The target is a polymerase nucleotidyl transferase domain-containing protein from Pseudomonadota.

Target sequence: MHLSIAQARDALAALCRRHHIERLEVFGSAARGDDFKPQSDADLLVSFEPGYRVGLDEWDAARRDFEALLGRRVDLVQAGAVRNPFVLRQIERERELLYAA

Starting binder sequence: SEEYERRLEILERILRRMAETRDPRIAQRYYEYFLQKAEQLLERLKNSEYRFYNRVATLIQIAENIYYDILESARQ

All structures and binding outcomes here were computed, not measured.

## Gln61→Tyr, Ile62→Lys

Binder Gln61 hydrogen-bonded to target Gln78 and the Gly80 backbone, and Ile62 rested against target Gly55, Leu56 and Trp59. Taken together, the mutations appeared to strongly disfavor predicted binding. The mutant could not be placed reliably, possibly because lysine brought charge to a hydrophobic patch. The starting design remained the template.

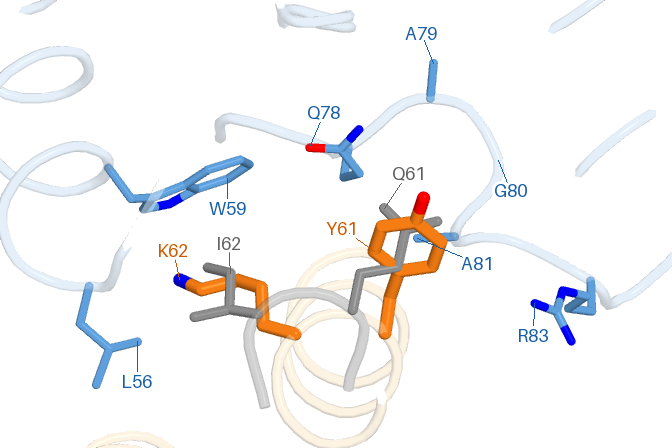
Gln61→Tyr and Ile62→Lys by target Leu56, Trp59 and Gln78, with old side chains gray, new ones orange and target residues blue. In every panel, a dashed line is a polar contact in that particular model; the text counts only contacts that most of the models share.

## Glu12→Tyr, Ile62→Met

Binder Glu12 grazed target Leu56, part of the patch under Ile62. For this pair, the model expected binding to fall. Tyr12 reached target Leu56 and Asp60, but Met62 lost Gly55, and binder Gln61 and Asn65 lost hydrogen bonds to the target backbone. Methionine may have seated the helix less well.

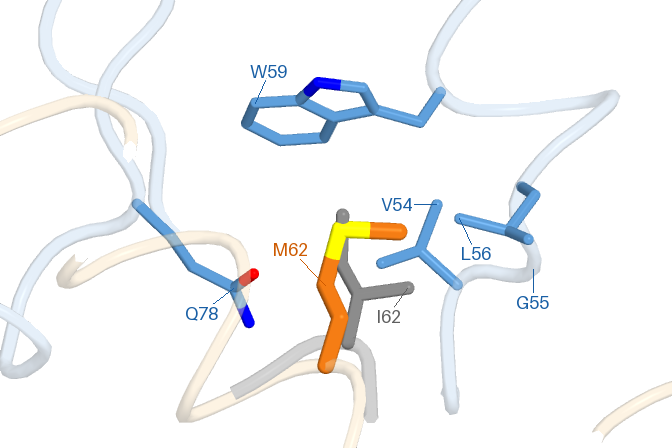
Ile62→Met beside target Gly55, Leu56 and Trp59.

## Gln61→Asp, Ile66→Tyr

Binder Gln61 lay against target Gln78 and Ala81, while Ile66 brushed target Leu56. The mutant showed essentially unchanged predicted binding and was not kept. Tyr66 packed against target Gly55 and Leu56 and bonded to the latter's backbone, perhaps offsetting the contacts that the shorter Asp61 gave up.

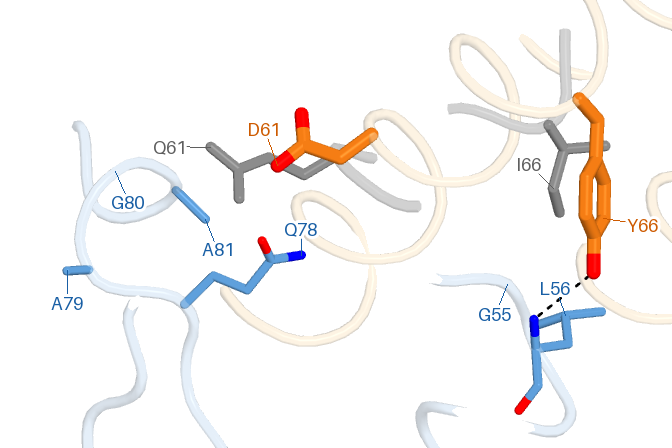
Gln61→Asp and Ile66→Tyr with target Gly55, Leu56, Gln78 and Ala81.

## Glu12→Arg, Lys46→Val

Binder Glu12 and Lys46 only skimmed target Leu56 and Asn84, respectively. Relative to the template, the pair made the predicted interaction stronger, and this mutant became the template. Arg12 formed a salt bridge with target Asp60, despite nearby target Arg63, while binder Arg16 lost its bridges to Asp57 and Asp60. Val46 made no lasting contact. Reversing the charge near Asp60 was the likelier cause, though neither mutation was tested alone.

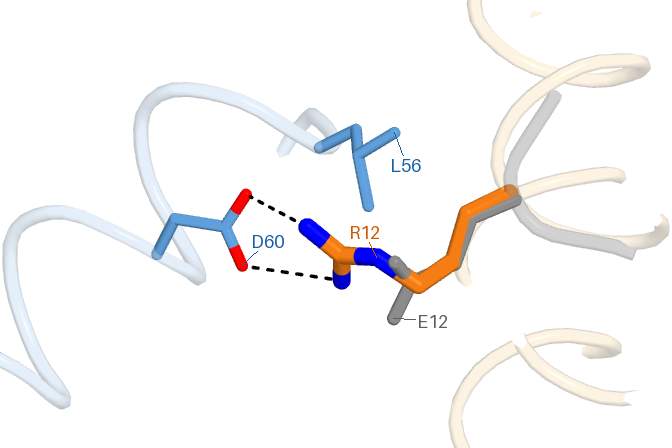
Glu12→Arg near target Leu56 and Asp60.

## Arg51→Gln, Arg55→Met

Binder Arg51 formed salt bridges with target Asp41, Asp43 and Asp75, and Arg55 sat near the like-charged target Arg73. Together, the mutations appeared to disfavor predicted binding. Gln51 hardly reached the aspartates and Met55 had no stable partner. Losing the bridges probably outweighed any relief from repulsion.

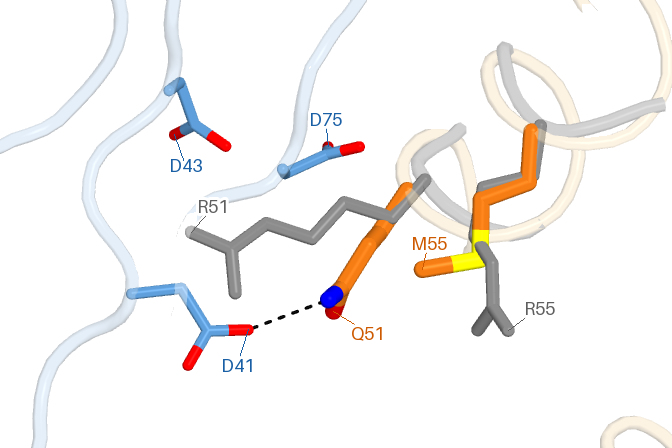
Arg51→Gln and Arg55→Met with target Asp41, Asp43 and Asp75.

## Arg12→Ala, Ala57→Leu

Binder Arg12 paired with target Asp60, and Ala57 sat against target Ala81. The model expected binding to fall sharply. Binder Arg16 regained its bridges and Leu57 added target Arg83, but binder Tyr53 lost contacts along target Val82 to Asn84. Leucine may have crowded that loop, compounding the loss of Arg12.

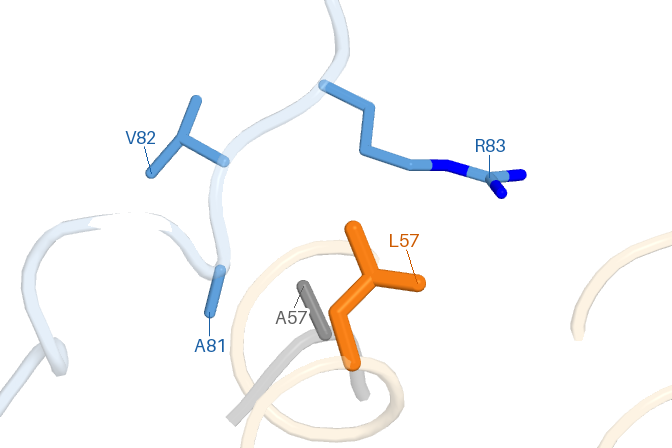
Ala57→Leu against target Ala81, Val82 and Arg83.

## Arg12→Gln, Asn54→Gln

Binder Arg12 bridged to target Asp60, and Asn54 touched target Val77. The mutant showed much poorer predicted binding. Gln12 lost the bridge, while Gln54 extended to target Phe27 and Val87. The missing charge or a polar amide pushed among hydrophobic residues could each have been responsible.

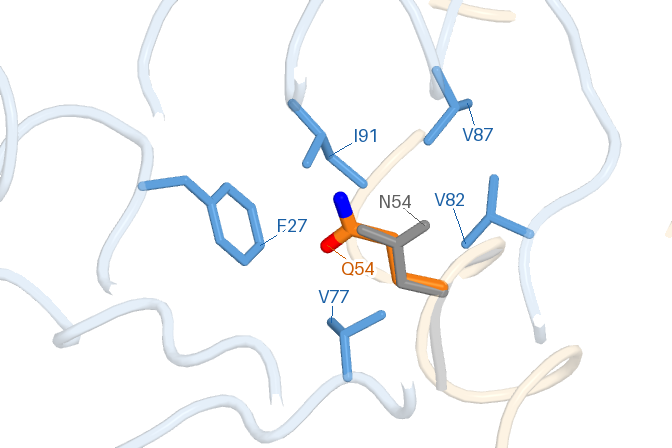
Asn54→Gln among target Phe27, Val77 and Val87.

## Asn54→Thr, Leu59→Ala

Binder Asn54 contacted target Val77, and Leu59 lightly touched target Leu56. Relative to the template, the predicted interaction became much weaker. Thr54 kept Val77 and added target Val82, while Ala59 lost touch with the target. These small contact changes did not explain the drop.

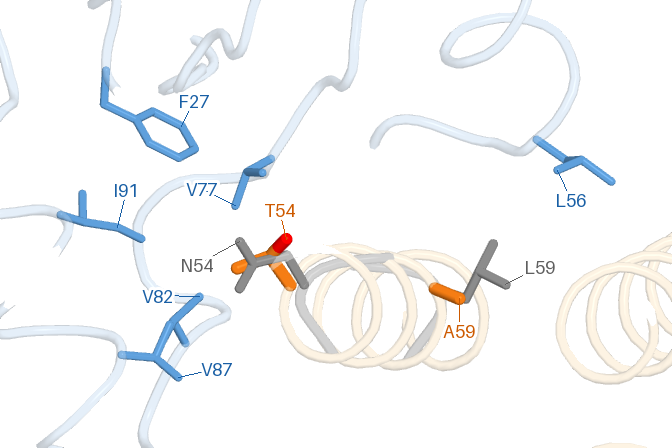
Asn54→Thr and Leu59→Ala with target Leu56, Val77 and Val82.

## Asn65→Pro, Glu72→Leu

Binder Asn65 packed against target Arg53 and hydrogen-bonded to the Val54 backbone, while Glu72 formed a salt bridge with Arg53. The pair appeared to strongly disfavor predicted binding. Both polar links vanished, and binder Ile62 lost target Leu56. Proline may also have distorted the helix.

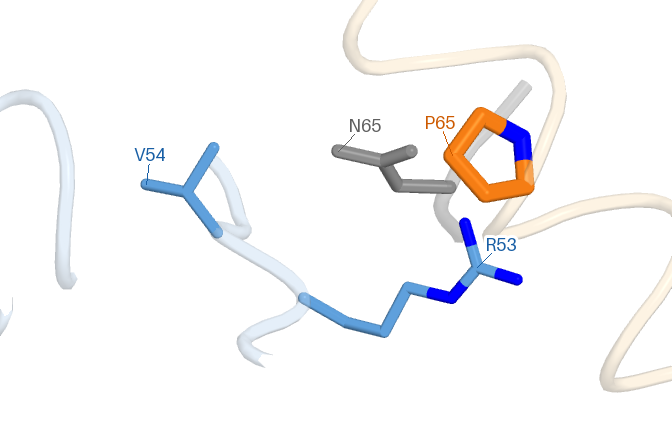
Asn65→Pro beside target Arg53 and Val54.

## Arg16→Tyr, Asn65→Asp

Binder Arg16 now only grazed target Leu56, and Asn65 bonded to the target's Val54 backbone. For these mutations, the model expected a steep fall in binding. Tyr16 settled on Leu56, but Asp65 lost the backbone bond. Aspartate lacks asparagine's hydrogen-bond donor, which may have mattered here.

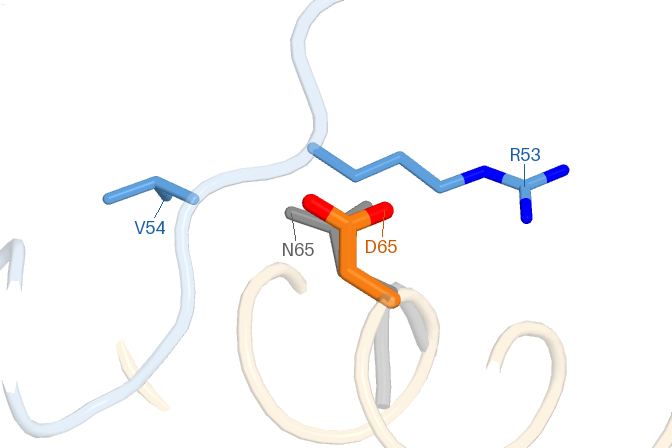
Asn65→Asp beside target Arg53 and Val54.

## Leu15→Glu, Glu72→Arg

Binder Leu15 brushed target Leu56, and Glu72 paired with target Arg53. The mutant showed far poorer predicted binding, with no dependable bound arrangement. Arg72 would likely repel Arg53, and Glu15 would put a charge beside a hydrophobic residue.

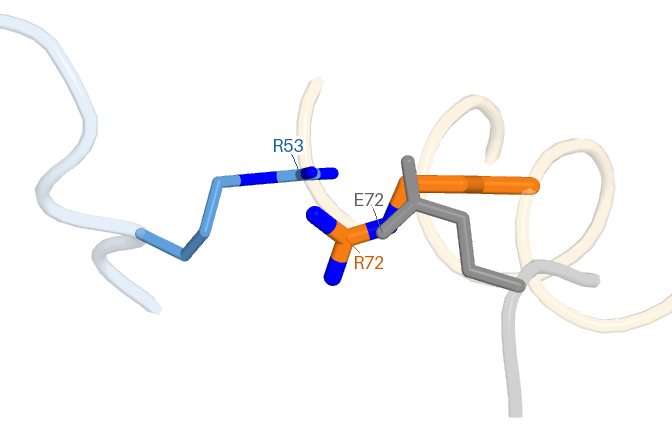
Glu72→Arg with target Arg53.

## Asn47→Leu, Arg51→Lys

Binder Asn47 lay on target Phe86, and Arg51 bridged the three target aspartates. Relative to the template, the predicted interaction was neither stronger nor weaker, so the mutant was set aside. Leu47 made only glancing contacts, and Lys51 bridged to Asp43 alone. Keeping a positive charge there seemed to suffice.

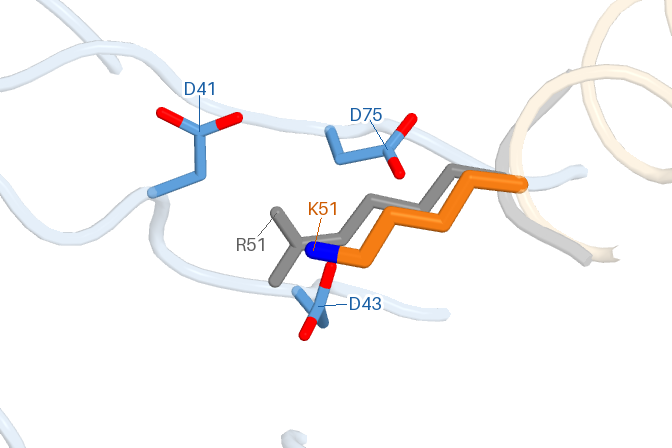
Arg51→Lys by target Asp41, Asp43 and Asp75.

## Arg51→Pro, Leu59→Phe

Binder Arg51 engaged the target's aspartate cluster, and Leu59 skimmed target Leu56. Together, the mutations appeared to weigh heavily against predicted binding. Pro51 lost every salt bridge, Phe59 gained nothing, and binder Tyr53 lost target Val82 and Arg83. The lost charge, perhaps with helix strain, was the probable cause.

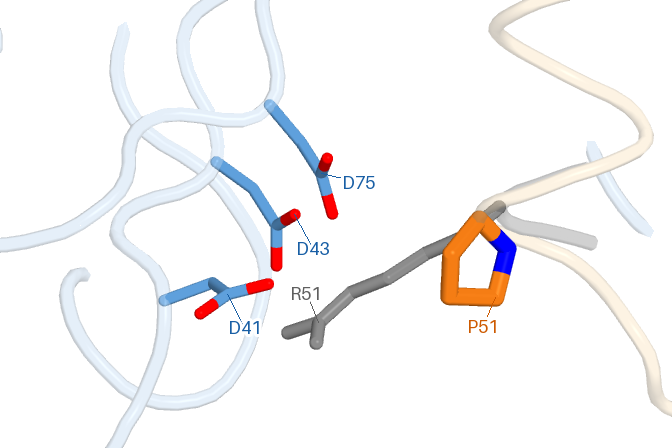
Arg51→Pro by target Asp41, Asp43 and Asp75.

## Thr58→Asn, Gln61→Pro

Binder Thr58 touched target Trp59 and Gln78 and bonded to the Gln78 backbone, while Gln61 rested on Gln78 and Ala81. For this pair, the model expected binding to rise, and the mutant became the template. Asn58 kept Trp59, added target Val77 and hydrogen-bonded to the backbones of both Leu76 and Gln78. Its own backbone also bonded to Gln78. Pro61 retained Gln61's packing, though binder Tyr53 lost its bonds to the target backbone. An amide can both donate and accept hydrogen bonds, which probably suited this target strand, but proline's share was not isolated.

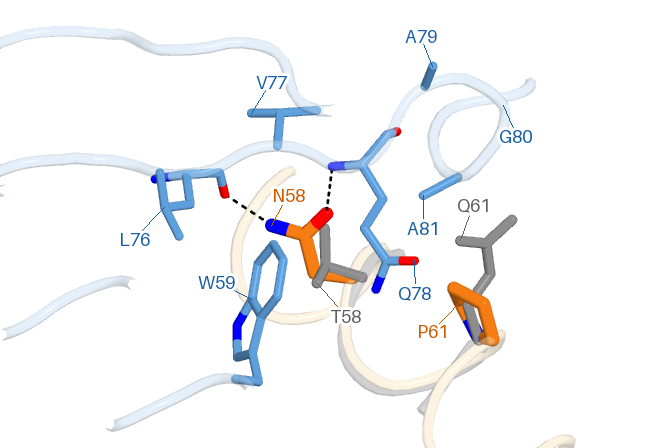
Thr58→Asn and Gln61→Pro with target Trp59, Leu76, Val77, Gln78 and Ala81.

## Gln36→Arg, Arg51→Lys

Binder Gln36 had no persistent target contact, while Arg51 held the three target aspartates. The mutant showed about the same predicted binding and was not adopted. Arg36 stayed off the interface, and Lys51 bridged to Asp41 and Asp75, again suggesting that charge mattered more than the exact pairing.

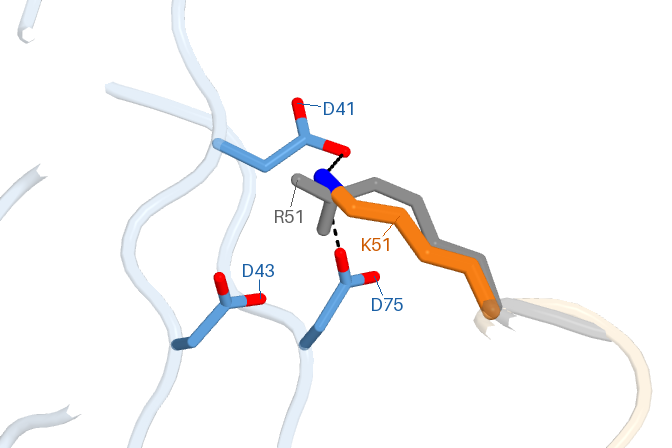
Arg51→Lys facing target Asp41, Asp43 and Asp75.

## Arg13→Asp, Asn54→Tyr

Binder Arg13 made no regular target contact, and Asn54 touched target Val77. Relative to the template, the predicted interaction hardly changed, and the template stayed. Asp13 found no partner, while Tyr54 spread over target Phe27, Val77, Val82, Val87 and Ile91. The pocket seemed to have room for a ring, but the contacts did not explain why filling it brought no gain.

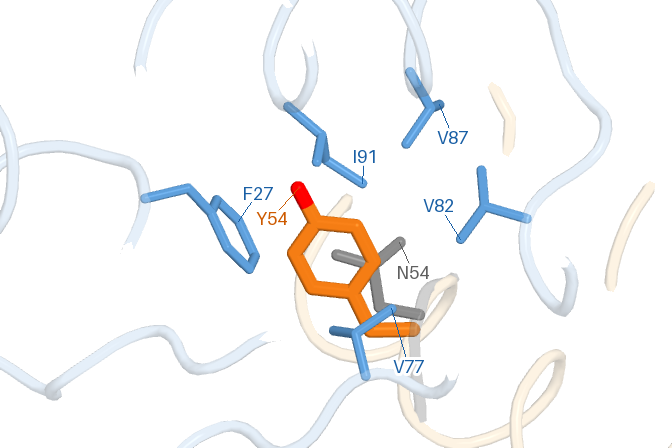
Asn54→Tyr among target Phe27, Val77, Val82, Val87 and Ile91.

## Tyr50→Arg, Arg51→Lys

Binder Tyr50 lay against target Val87, and Arg51 bridged the target aspartates. Taken together, the mutations appeared neutral for predicted binding and were not kept. Arg50 left Val87 and just reached target Gln90. Lys51 bridged to Asp41, close to target Arg73. The Tyr50 contact was apparently dispensable.

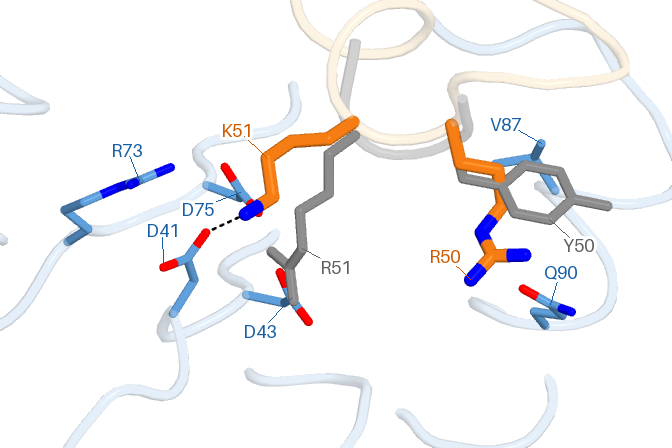
Tyr50→Arg and Arg51→Lys with target Asp41, Arg73, Val87 and Gln90.

## Gln40→Ile, Leu42→Gly

Binder Gln40 and Leu42, in the second helix, made no sustained target contact. The model expected binding to hold, and the template was retained. Neither new residue engaged the target, which likely explained the indifference.

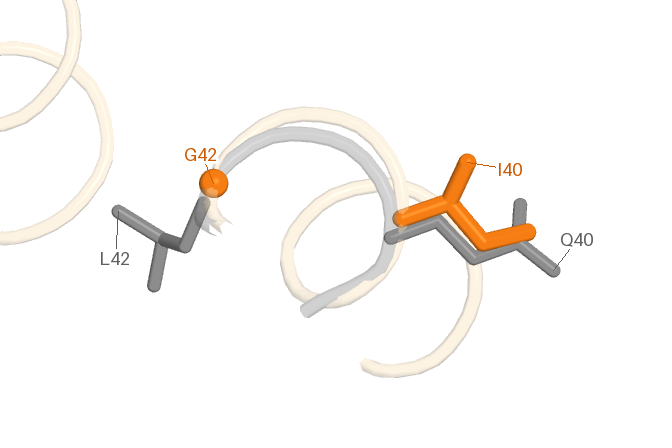
Gln40→Ile and Leu42→Gly, with no target residue near enough to draw.

## What the predictions favor

The best design carried Glu12→Arg, Lys46→Val, Thr58→Asn and Gln61→Pro. Its interface was modelled confidently, and its predicted binding was far better than the starting design's.

Final binder sequence: SEEYERRLEILRRILRRMAETRDPRIAQRYYEYFLQKAEQLLERLVNSEYRFYNRVANLIPIAENIYYDILESARQ

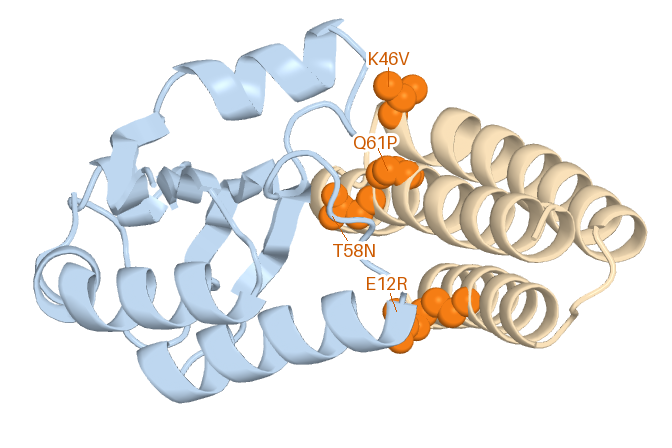
The final complex, with the target pale blue, the binder pale orange and the changed side chains as orange spheres.

The binder's third helix carried most of the interface. Because mutations came in pairs, preferences at single positions are inferences. The predictions favored matched charges: arginine or lysine at binder position 51 for target Asp41, Asp43 and Asp75, arginine at 12 for target Asp60, and acids at 69 and 72 for target Arg53.

Between these, they favored hydrophobic Ile62 on target Gly55, Leu56 and Trp59, and amides that bond to the target backbone: Asn58, alongside Pro61, for Leu76 and Gln78, and Asn65 for Val54. Binder position 54 accepted asparagine or tyrosine, and extra packing there brought no predicted gain.

The predictions argued against removing the charges at binder positions 12, 51 and 72, replacing Ile62 or Asn65, and placing proline at 51 or 65. Mutants that enlarged Ala57 or replaced Leu59 also fared badly, though other mutations accompanied them.